# Side-chain replacements in an antibody Fv directed at a PepSY domain-containing protein

The target sequence, from a PepSY domain-containing protein of the Terrabacteria group, was: MLEVKEAVRIATEYIQTLFNEKQIPELRLEEVELTPDNRFWEVTLSFVVREPTAYLSLGDAARTREYKIFRINAETGQVQSMKIRKV

The starting Fv was: VH: QVQLQQSGAELAKPGASVNLSCKASGYTYTYPKDHWVKQRPGQGLEWIGYIVPAIGKISYNQQFKDKATLTADKSSSTAYMQLSRLTYEDSSVYYCARSPLFDTKGIKYETVWGTGTTVTVSS VL: DVLMTQIPLSLPVSLGDQASISCRSSQNLVNFLGINYLEWYLQKPGQSPKLLIYKASNRASGVPDRFSGSGSGTDFTLKISRVEAEDLGVYYCFQSWYGPFTFGSGTKLEIK

Here is the predicted structure of the unmutated complex.
Amino acid sequence: MLEVKEAVRIATEYIQTLFNEKQIPELRLEEVELTPDNRFWEVTLSFVVREPTAYLSLGDAARTREYKIFRINAETGQVQSMKIRKV
Amino acid sequence: QVQLQQSGAELAKPGASVNLSCKASGYTYTYPKDHWVKQRPGQGLEWIGYIVPAIGKISYNQQFKDKATLTADKSSSTAYMQLSRLTYEDSSVYYCARSPLFDTKGIKYETVWGTGTTVTVSS
Amino acid sequence: DVLMTQIPLSLPVSLGDQASISCRSSQNLVNFLGINYLEWYLQKPGQSPKLLIYKASNRASGVPDRFSGSGSGTDFTLKISRVEAEDLGVYYCFQSWYGPFTFGSGTKLEIK
């Protein structure tokens, strides 16, 4: 069975690959949980997304935080899903 | 042990295309990442791009985006690179290399290289 | 593109000497987990490159313990504690954090 730190590394490498090896602003580990049947690690990562806004006085684009939850096979490391997690 | 077998030397004319292959045998990773690298005679290494067939991801160095096309056949564990519109500047040795996308306790991290395919562009 | 600067470009040594090769990255290669995406390769004459060090400091399988890697972020070093004849060739650092991935220009290790 994968260790928790291995599950976190898998989620990190997977999201890095999907973002074409670009910097992912303020990437954080939020949660790691093993499913009750011990078959999957559920890993939640979050990161900042800059959104263009119509607010001219702000100086910078508005910042929001997006959350992705990964379901990772605890035996093989296969990523079963990566989904948006609403907080 | 992963082993990479590359296709044989290519001799081509300017303007032609060539197809290079890289067949993996031995241990299979869940997410293999297959890189391609160029080396001109007596010069350093240039990264061309990679393909991760298991997730359908391809990444190119922008310098090679109009020159190289990466594909793979999962059933034969073979990666391919087509070089198009060949010029004398494309004469080089081309390597493939395979690494896992991530490592675990049960899988030793390593990057295994093929022996290279020489491409010679000549009139 | 991330620039990888190696020093020196040529390193003549006597057998048994210690050798040290520097690699500097124009960008920080460490992620939030403390992993440095820096590798070292040796290319012997007439051969394909071979992995020596991954994640800045981990020796690849079959690499003698006289090879060690150190550094973090932007500054990295490869050391050979006692150079042997089989260590001759060109050493490359390689970053795999930012696309496009980039190699250093190489350091040629040669016997005086």

The site centred on a helical stretch of the target presenting R9, I10, E13, Y14, Q16 and T17, flanked by loop residues including L27, Q78 and V79. Antibody residues are marked VH or VL, and unmarked residues belong to the target; numbering is sequential along each chain.

All structures and binding effects were model predictions, which experiments might not bear out. Each mutant was made from, and compared with, the best design so far, termed the template.

## 1. VH L101Y/VL W97Q

Computed binding went down sharply with VH L101Y/VL W97Q. In the starting design, VH L101 lay against T17, while VL W97 touched Q16 and hydrogen-bonded to it through its own backbone. The mutant could not be placed reliably, perhaps because of crowding near T17 or lost aromatic surface.

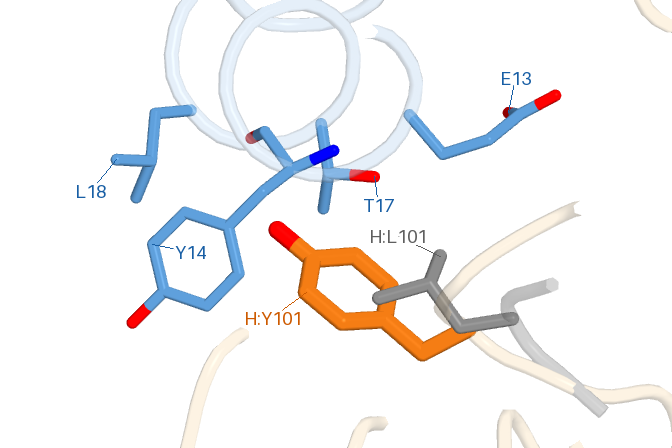
VH L101Y overlaid on the template's pose, with the old side chain gray, the new one orange, and target residues E13, Y14, T17 and L18 blue. Only one of the repeated predictions is pictured each time, with dashes for its possible hydrogen bonds; the text follows the consensus of the predictions, so the two can differ.

## 2. VH Y31I/VL N31Q

VH Y31I/VL N31Q scored far below the template. VH Y31 had packed against Y14 and Q78 and hydrogen-bonded to the V79 backbone, whereas VL N31 only grazed T12. Isoleucine lacks both ring and hydroxyl, a plausible reason why no dependable pose emerged.

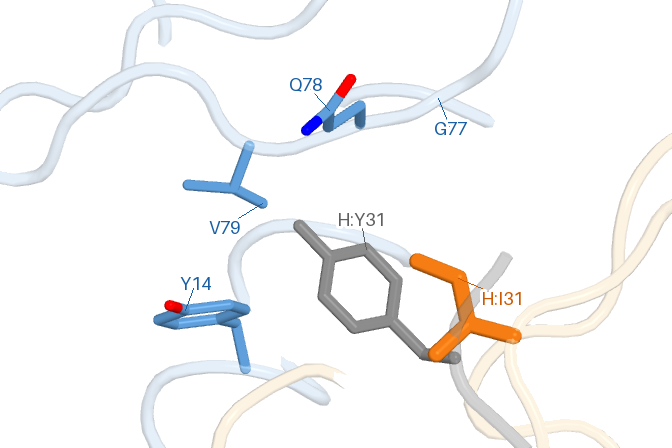
VH Y31I on the template's pose, beside Y14, G77, Q78 and V79.

## 3. VH I55S/VH S59G

The pair VH I55S/VH S59G was predicted to weaken binding greatly. It removed the hydrophobic side chain resting on Y14 and the serine hydrogen-bonded to E21. The resulting pose was uncertain, and either loss could have been responsible.

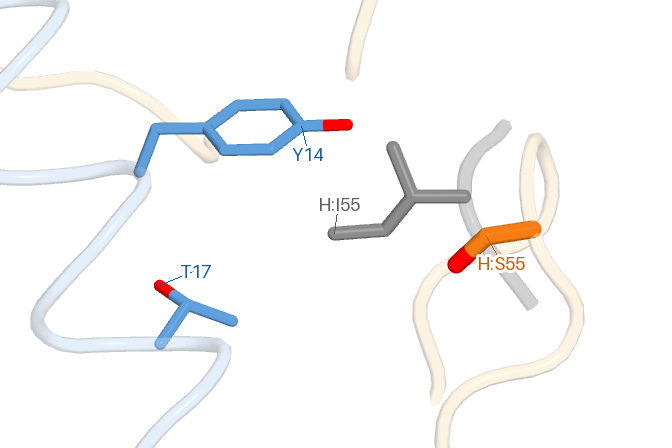
VH I55S on the template's pose, near Y14 and T17.

## 4. VH Y50N/VL Y37F

With VH Y50N/VL Y37F, computed binding fell steeply. VH Y50 had contacted T17 and hydrogen-bonded to E21, and VL Y37 had hydrogen-bonded to E13. Phenylalanine lacks the hydroxyl and asparagine has less reach, so both glutamates may have lost partners, although no reliable pose showed this.

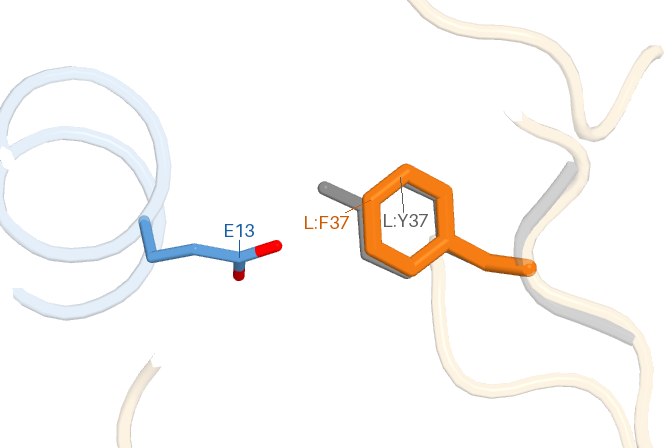
VL Y37F on the template's pose, next to E13.

## 5. VH D103Q/VL Y37N

The VH D103Q/VL Y37N mutant scored well below the template. Its placement was unresolved. VH D103 had only brushed R9, so losing the packing and hydrogen bond between VL Y37 and E13 seemed the likelier cause.

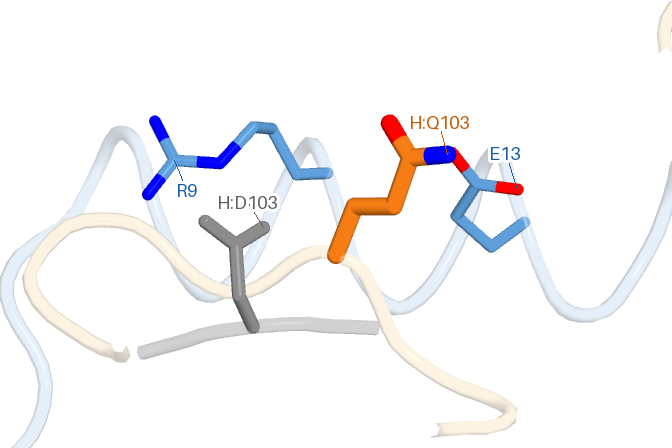
VH D103Q on the template's pose, with R9 and E13.

## 6. VH D103E/VL W97F

Computed binding went up sharply with VH D103E/VL W97F. Where aspartate had scarcely reached R9, VH E103 hydrogen-bonded to it through its own backbone. VL F97 lost the tryptophan's bond to Q16 and only skimmed that residue, but VL N31 and VL Y37 gained hydrogen bonds to Q16, and VH F102 gained packing against Y14. The smaller ring may have let neighbouring loops settle around the helix, although neither replacement was tested alone. This mutant became the template.

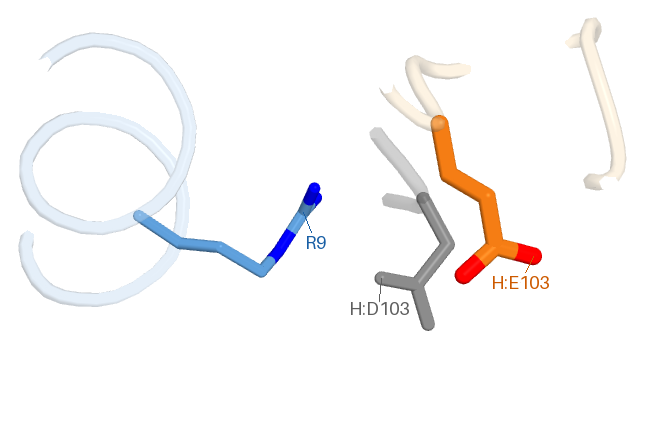
VH D103E beside R9.

## 7. VH E103G/VL L33Q

VH E103G/VL L33Q was predicted to weaken binding markedly. VL L33 had covered V8, R9 and T12, a patch whose aliphatic surface probably suited leucine better than glutamine. Glycine may also have loosened the VH backbone that bonded to R9. No convincing pose was obtained.

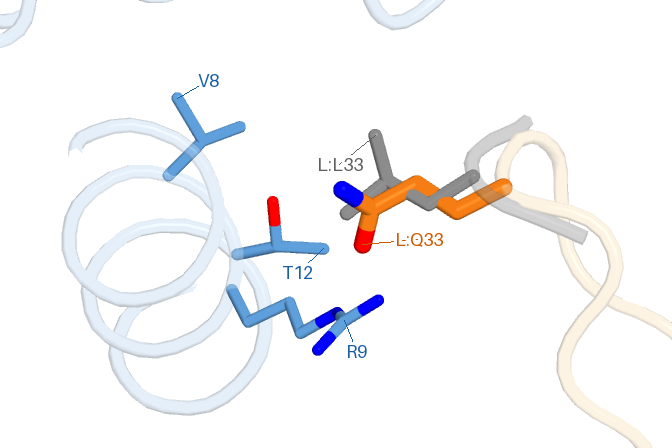
VL L33Q with V8, R9 and T12.

## 8. VH E103Q/VL Y98F

A large drop in computed binding followed VH E103Q/VL Y98F. VL F98 still lay against Q23, but VH Q103 made no lasting target contact. The pose shifted, breaking the hydrogen bond from VH Y50 to the T17 backbone and separating VH I55 from L18 and VH F102 from Y14. Two conservative replacements thus appeared to disturb contacts well beyond their own.

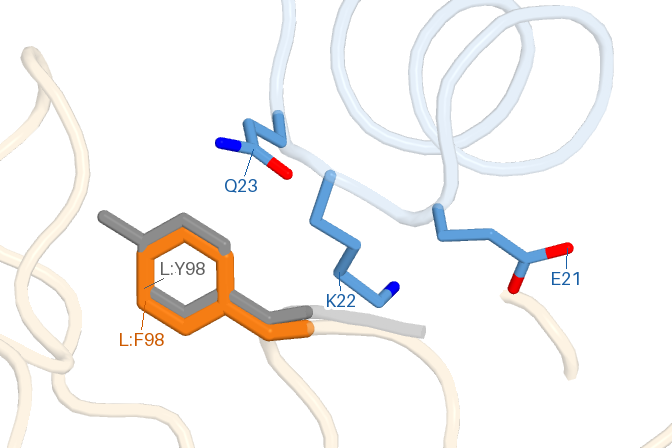
VL Y98F near E21, K22 and Q23.

## 9. VH Y50W/VL Y37D

VH Y50W/VL Y37D scored far below the template. The tryptophan kept contact with T17, but VL D37 exchanged hydrogen bonds to E13 and Q16 for a salt bridge with K22 and a probably repulsive approach to E13. Despite some new VH packing on T17 and L2, VH L101, VH F102 and VH E103 lost their respective contacts with T17, Y14 and R9.

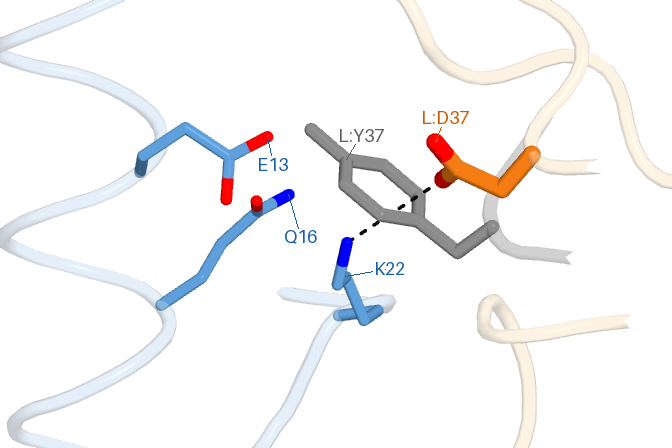
VL Y37D among E13, Q16 and K22.

## 10. VH K33T/VH Y50E

Computed binding went down substantially for VH K33T/VH Y50E. VH K33 had hardly met T17, whereas VH Y50 had packed against it and bonded to its backbone. Losing that ring, or making the surface more negative, might explain the absence of a settled pose.

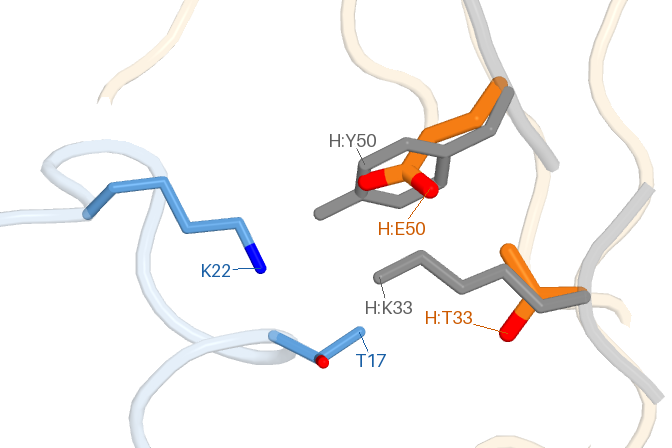
VH K33T/VH Y50E on the template's pose, with T17 and K22.

## 11. VH K57Q/VL I35N

Much weaker binding was predicted for VH K57Q/VL I35N. VH K57 had rested on L18 and hydrogen-bonded to its backbone, and VL I35 had lain against R9. Amides offer less aliphatic surface for such packing, though the mutant's pose was too uncertain to confirm this explanation.

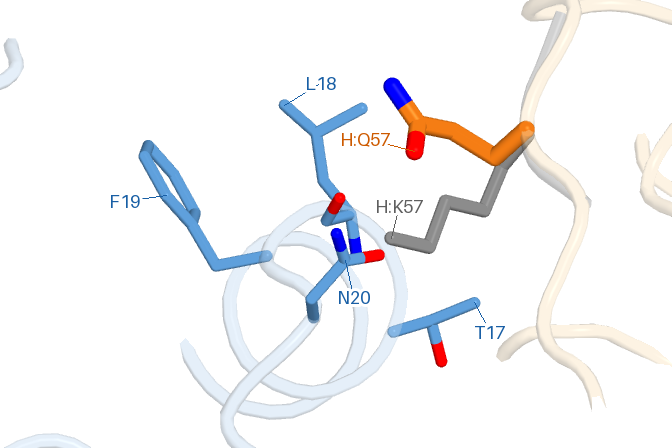
VH K57Q on the template's pose, alongside T17, L18, F19 and N20.

## 12. VL L33F/VL F101Y

The VL L33F/VL F101Y mutant scored far below the template. It had no trustworthy pose. A rigid ring may have fitted poorly where leucine met V8, R9 and T12; VL F101 had no stable target contact, but an indirect effect there remained possible.

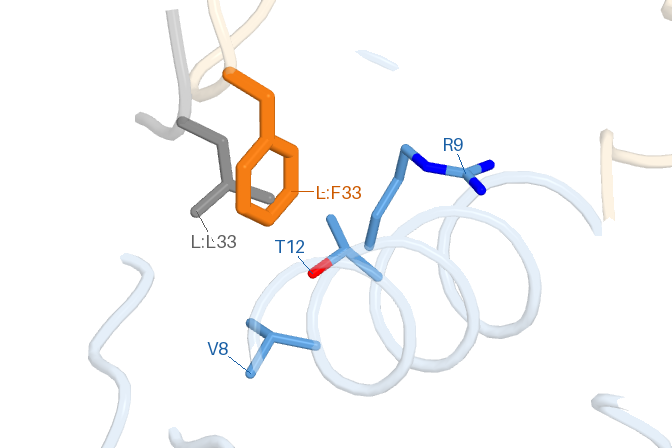
VL L33F beside V8, R9 and T12.

## 13. VH A54S/VH L101I

VH A54S/VH L101I scored above the template. VH position 54 made no persistent target contact before or after, while packing at VH position 101 moved from T17 to Y14. Isoleucine branches closer to the backbone and may have fitted that aromatic ring better, though a contribution from the serine could not be excluded. Both replacements were carried into the new template.

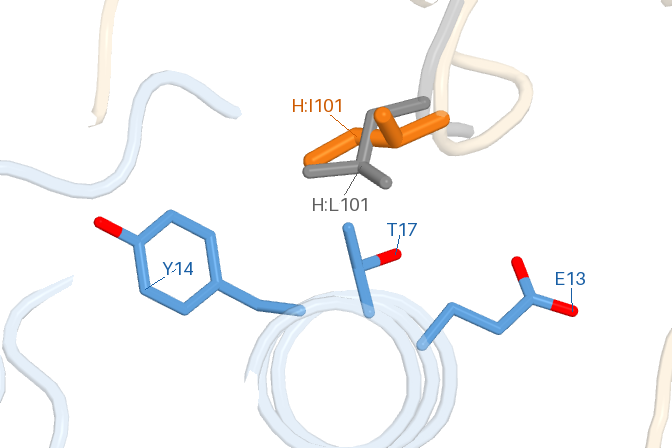
VH L101I with E13, Y14 and T17.

## 14. VH T104S/VL F32A

Computed binding dropped heavily with VH T104S/VL F32A. VH T104 had merely grazed T76, but VL F32 had spanned T12, L27, R28 and L29. Alanine could hardly fill that space, which probably accounted for the lack of a reliable pose.

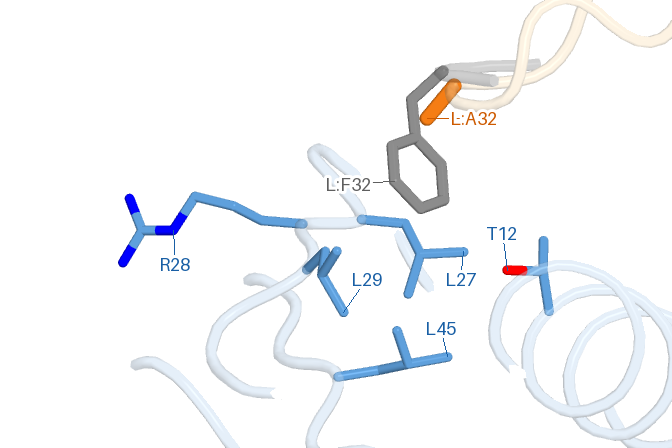
VL F32A on the template's pose, with T12, L27, R28, L29 and L45.

## 15. VH Y31R/VH I101Y

VH Y31R/VH I101Y was predicted to weaken binding severely. Both original residues had packed against Y14. A flexible, charged arginine and a bulky tyrosine may each have disrupted this arrangement, and the mutant could not be positioned with confidence.

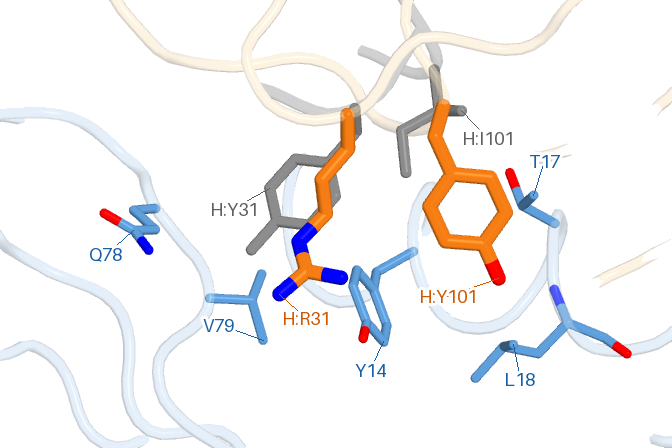
VH Y31R/VH I101Y on the template's pose, near Y14, T17, L18, Q78 and V79.

## 16. VH K57M/VH I101N

For VH K57M/VH I101N, computed binding went far down. Methionine lacks the amine with which VH K57 presumably bonded to the L18 backbone, and asparagine put a polar group where VH I101 had met Y14. Either could have left the pose ill defined.

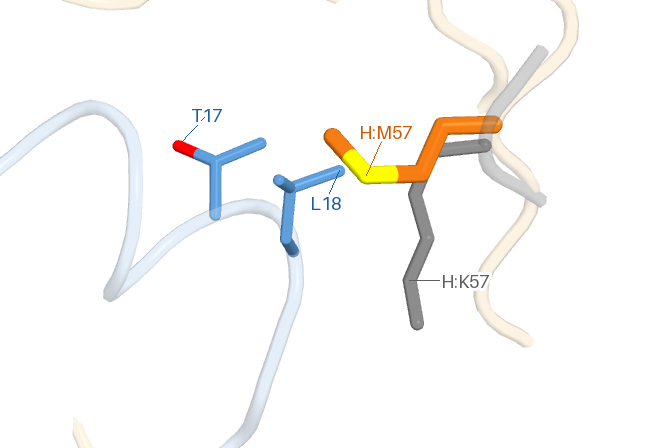
VH K57M on the template's pose, beside T17 and L18.

## 17. VH E103Q/VL F32L

The combination VH E103Q/VL F32L scored well below the template. No dependable pose was found. Leucine, although hydrophobic, may have covered T12 and L27 to L29 less fully than phenylalanine, but neutralising VH E103 near R9 confounded that reading.

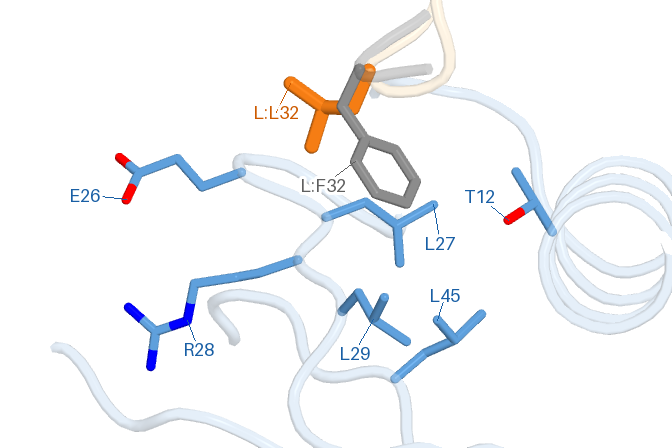
VL F32L on the template's pose, with T12, L27, R28 and L29.

## 18. VH F102D/VH E103Q

A large loss of binding was predicted for VH F102D/VH E103Q. VH F102 had lain across I10, E13 and Y14, next to the bond between VH E103 and R9. Aspartate would be expected to forfeit that packing and repel E13, although the pose remained undetermined.

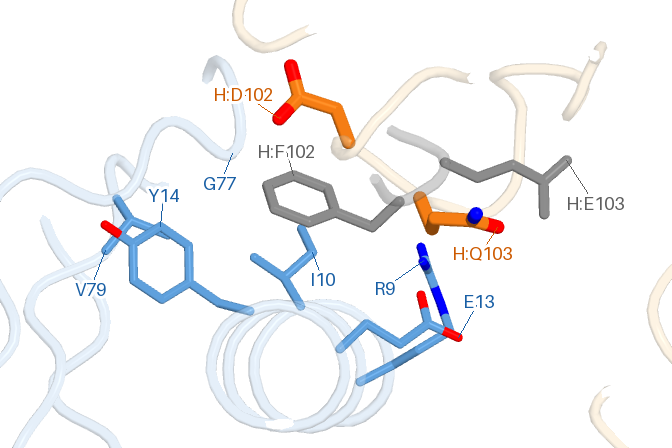
VH F102D/VH E103Q on the template's pose, near R9, I10, E13 and Y14.

## The resulting design and the target's preferences

Mutant 13 was the best overall, carrying VH A54S/VH L101I/VH D103E/VL W97F and scoring far above the starting design.

Its sequence was: VH: QVQLQQSGAELAKPGASVNLSCKASGYTYTYPKDHWVKQRPGQGLEWIGYIVPSIGKISYNQQFKDKATLTADKSSSTAYMQLSRLTYEDSSVYYCARSPIFETKGIKYETVWGTGTTVTVSS VL: DVLMTQIPLSLPVSLGDQASISCRSSQNLVNFLGINYLEWYLQKPGQSPKLLIYKASNRASGVPDRFSGSGSGTDFTLKISRVEAEDLGVYYCFQSFYGPFTFGSGTKLEIK

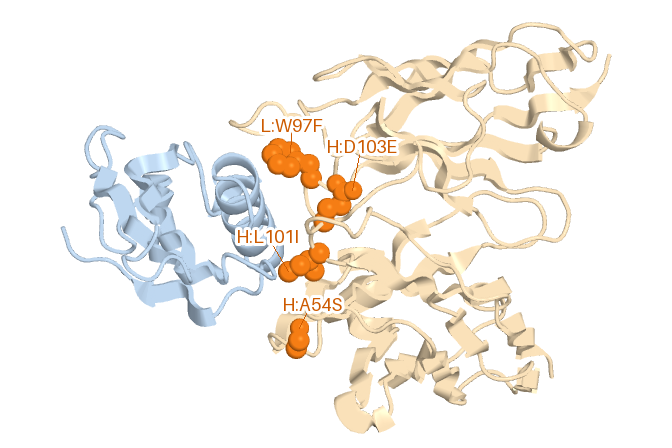
The final complex, with the target pale blue, the Fv pale orange and side chains differing from the start as orange spheres.

Because replacements always came in pairs, preferences at single positions remained inferences. Around Y14, the predictions favored hydrophobic packing from aromatic VH Y31 and VH F102 and branched VH I55 and VH I101. They also favored hydrogen-bond donors for the target backbone: VH Y31 for V79, VH Y50 for T17 and VH K57 for L18. Near R9, they favored glutamate at VH 103, although its modelled bond used the backbone, which left the side-chain preference unexplained.

In VL, the favored arrangement placed VL F32 against T12 and L27 to L29, aliphatic VL L33 and VL I35 along R9, and the rings of VL F97 and VL Y98 on E21. Polar partners completed it: VL Y37 for E13 and Q16, VL N31 for Q16, and VL K55 in a salt bridge with E13.

The predictions argued against acidic side chains beside E13, smaller or more polar residues at the hydrophobic contacts, rings at VH 101 or VL 33, and glutamine or glycine at VH 103. They favored modest adjustments of shape that preserved each side chain's chemical character.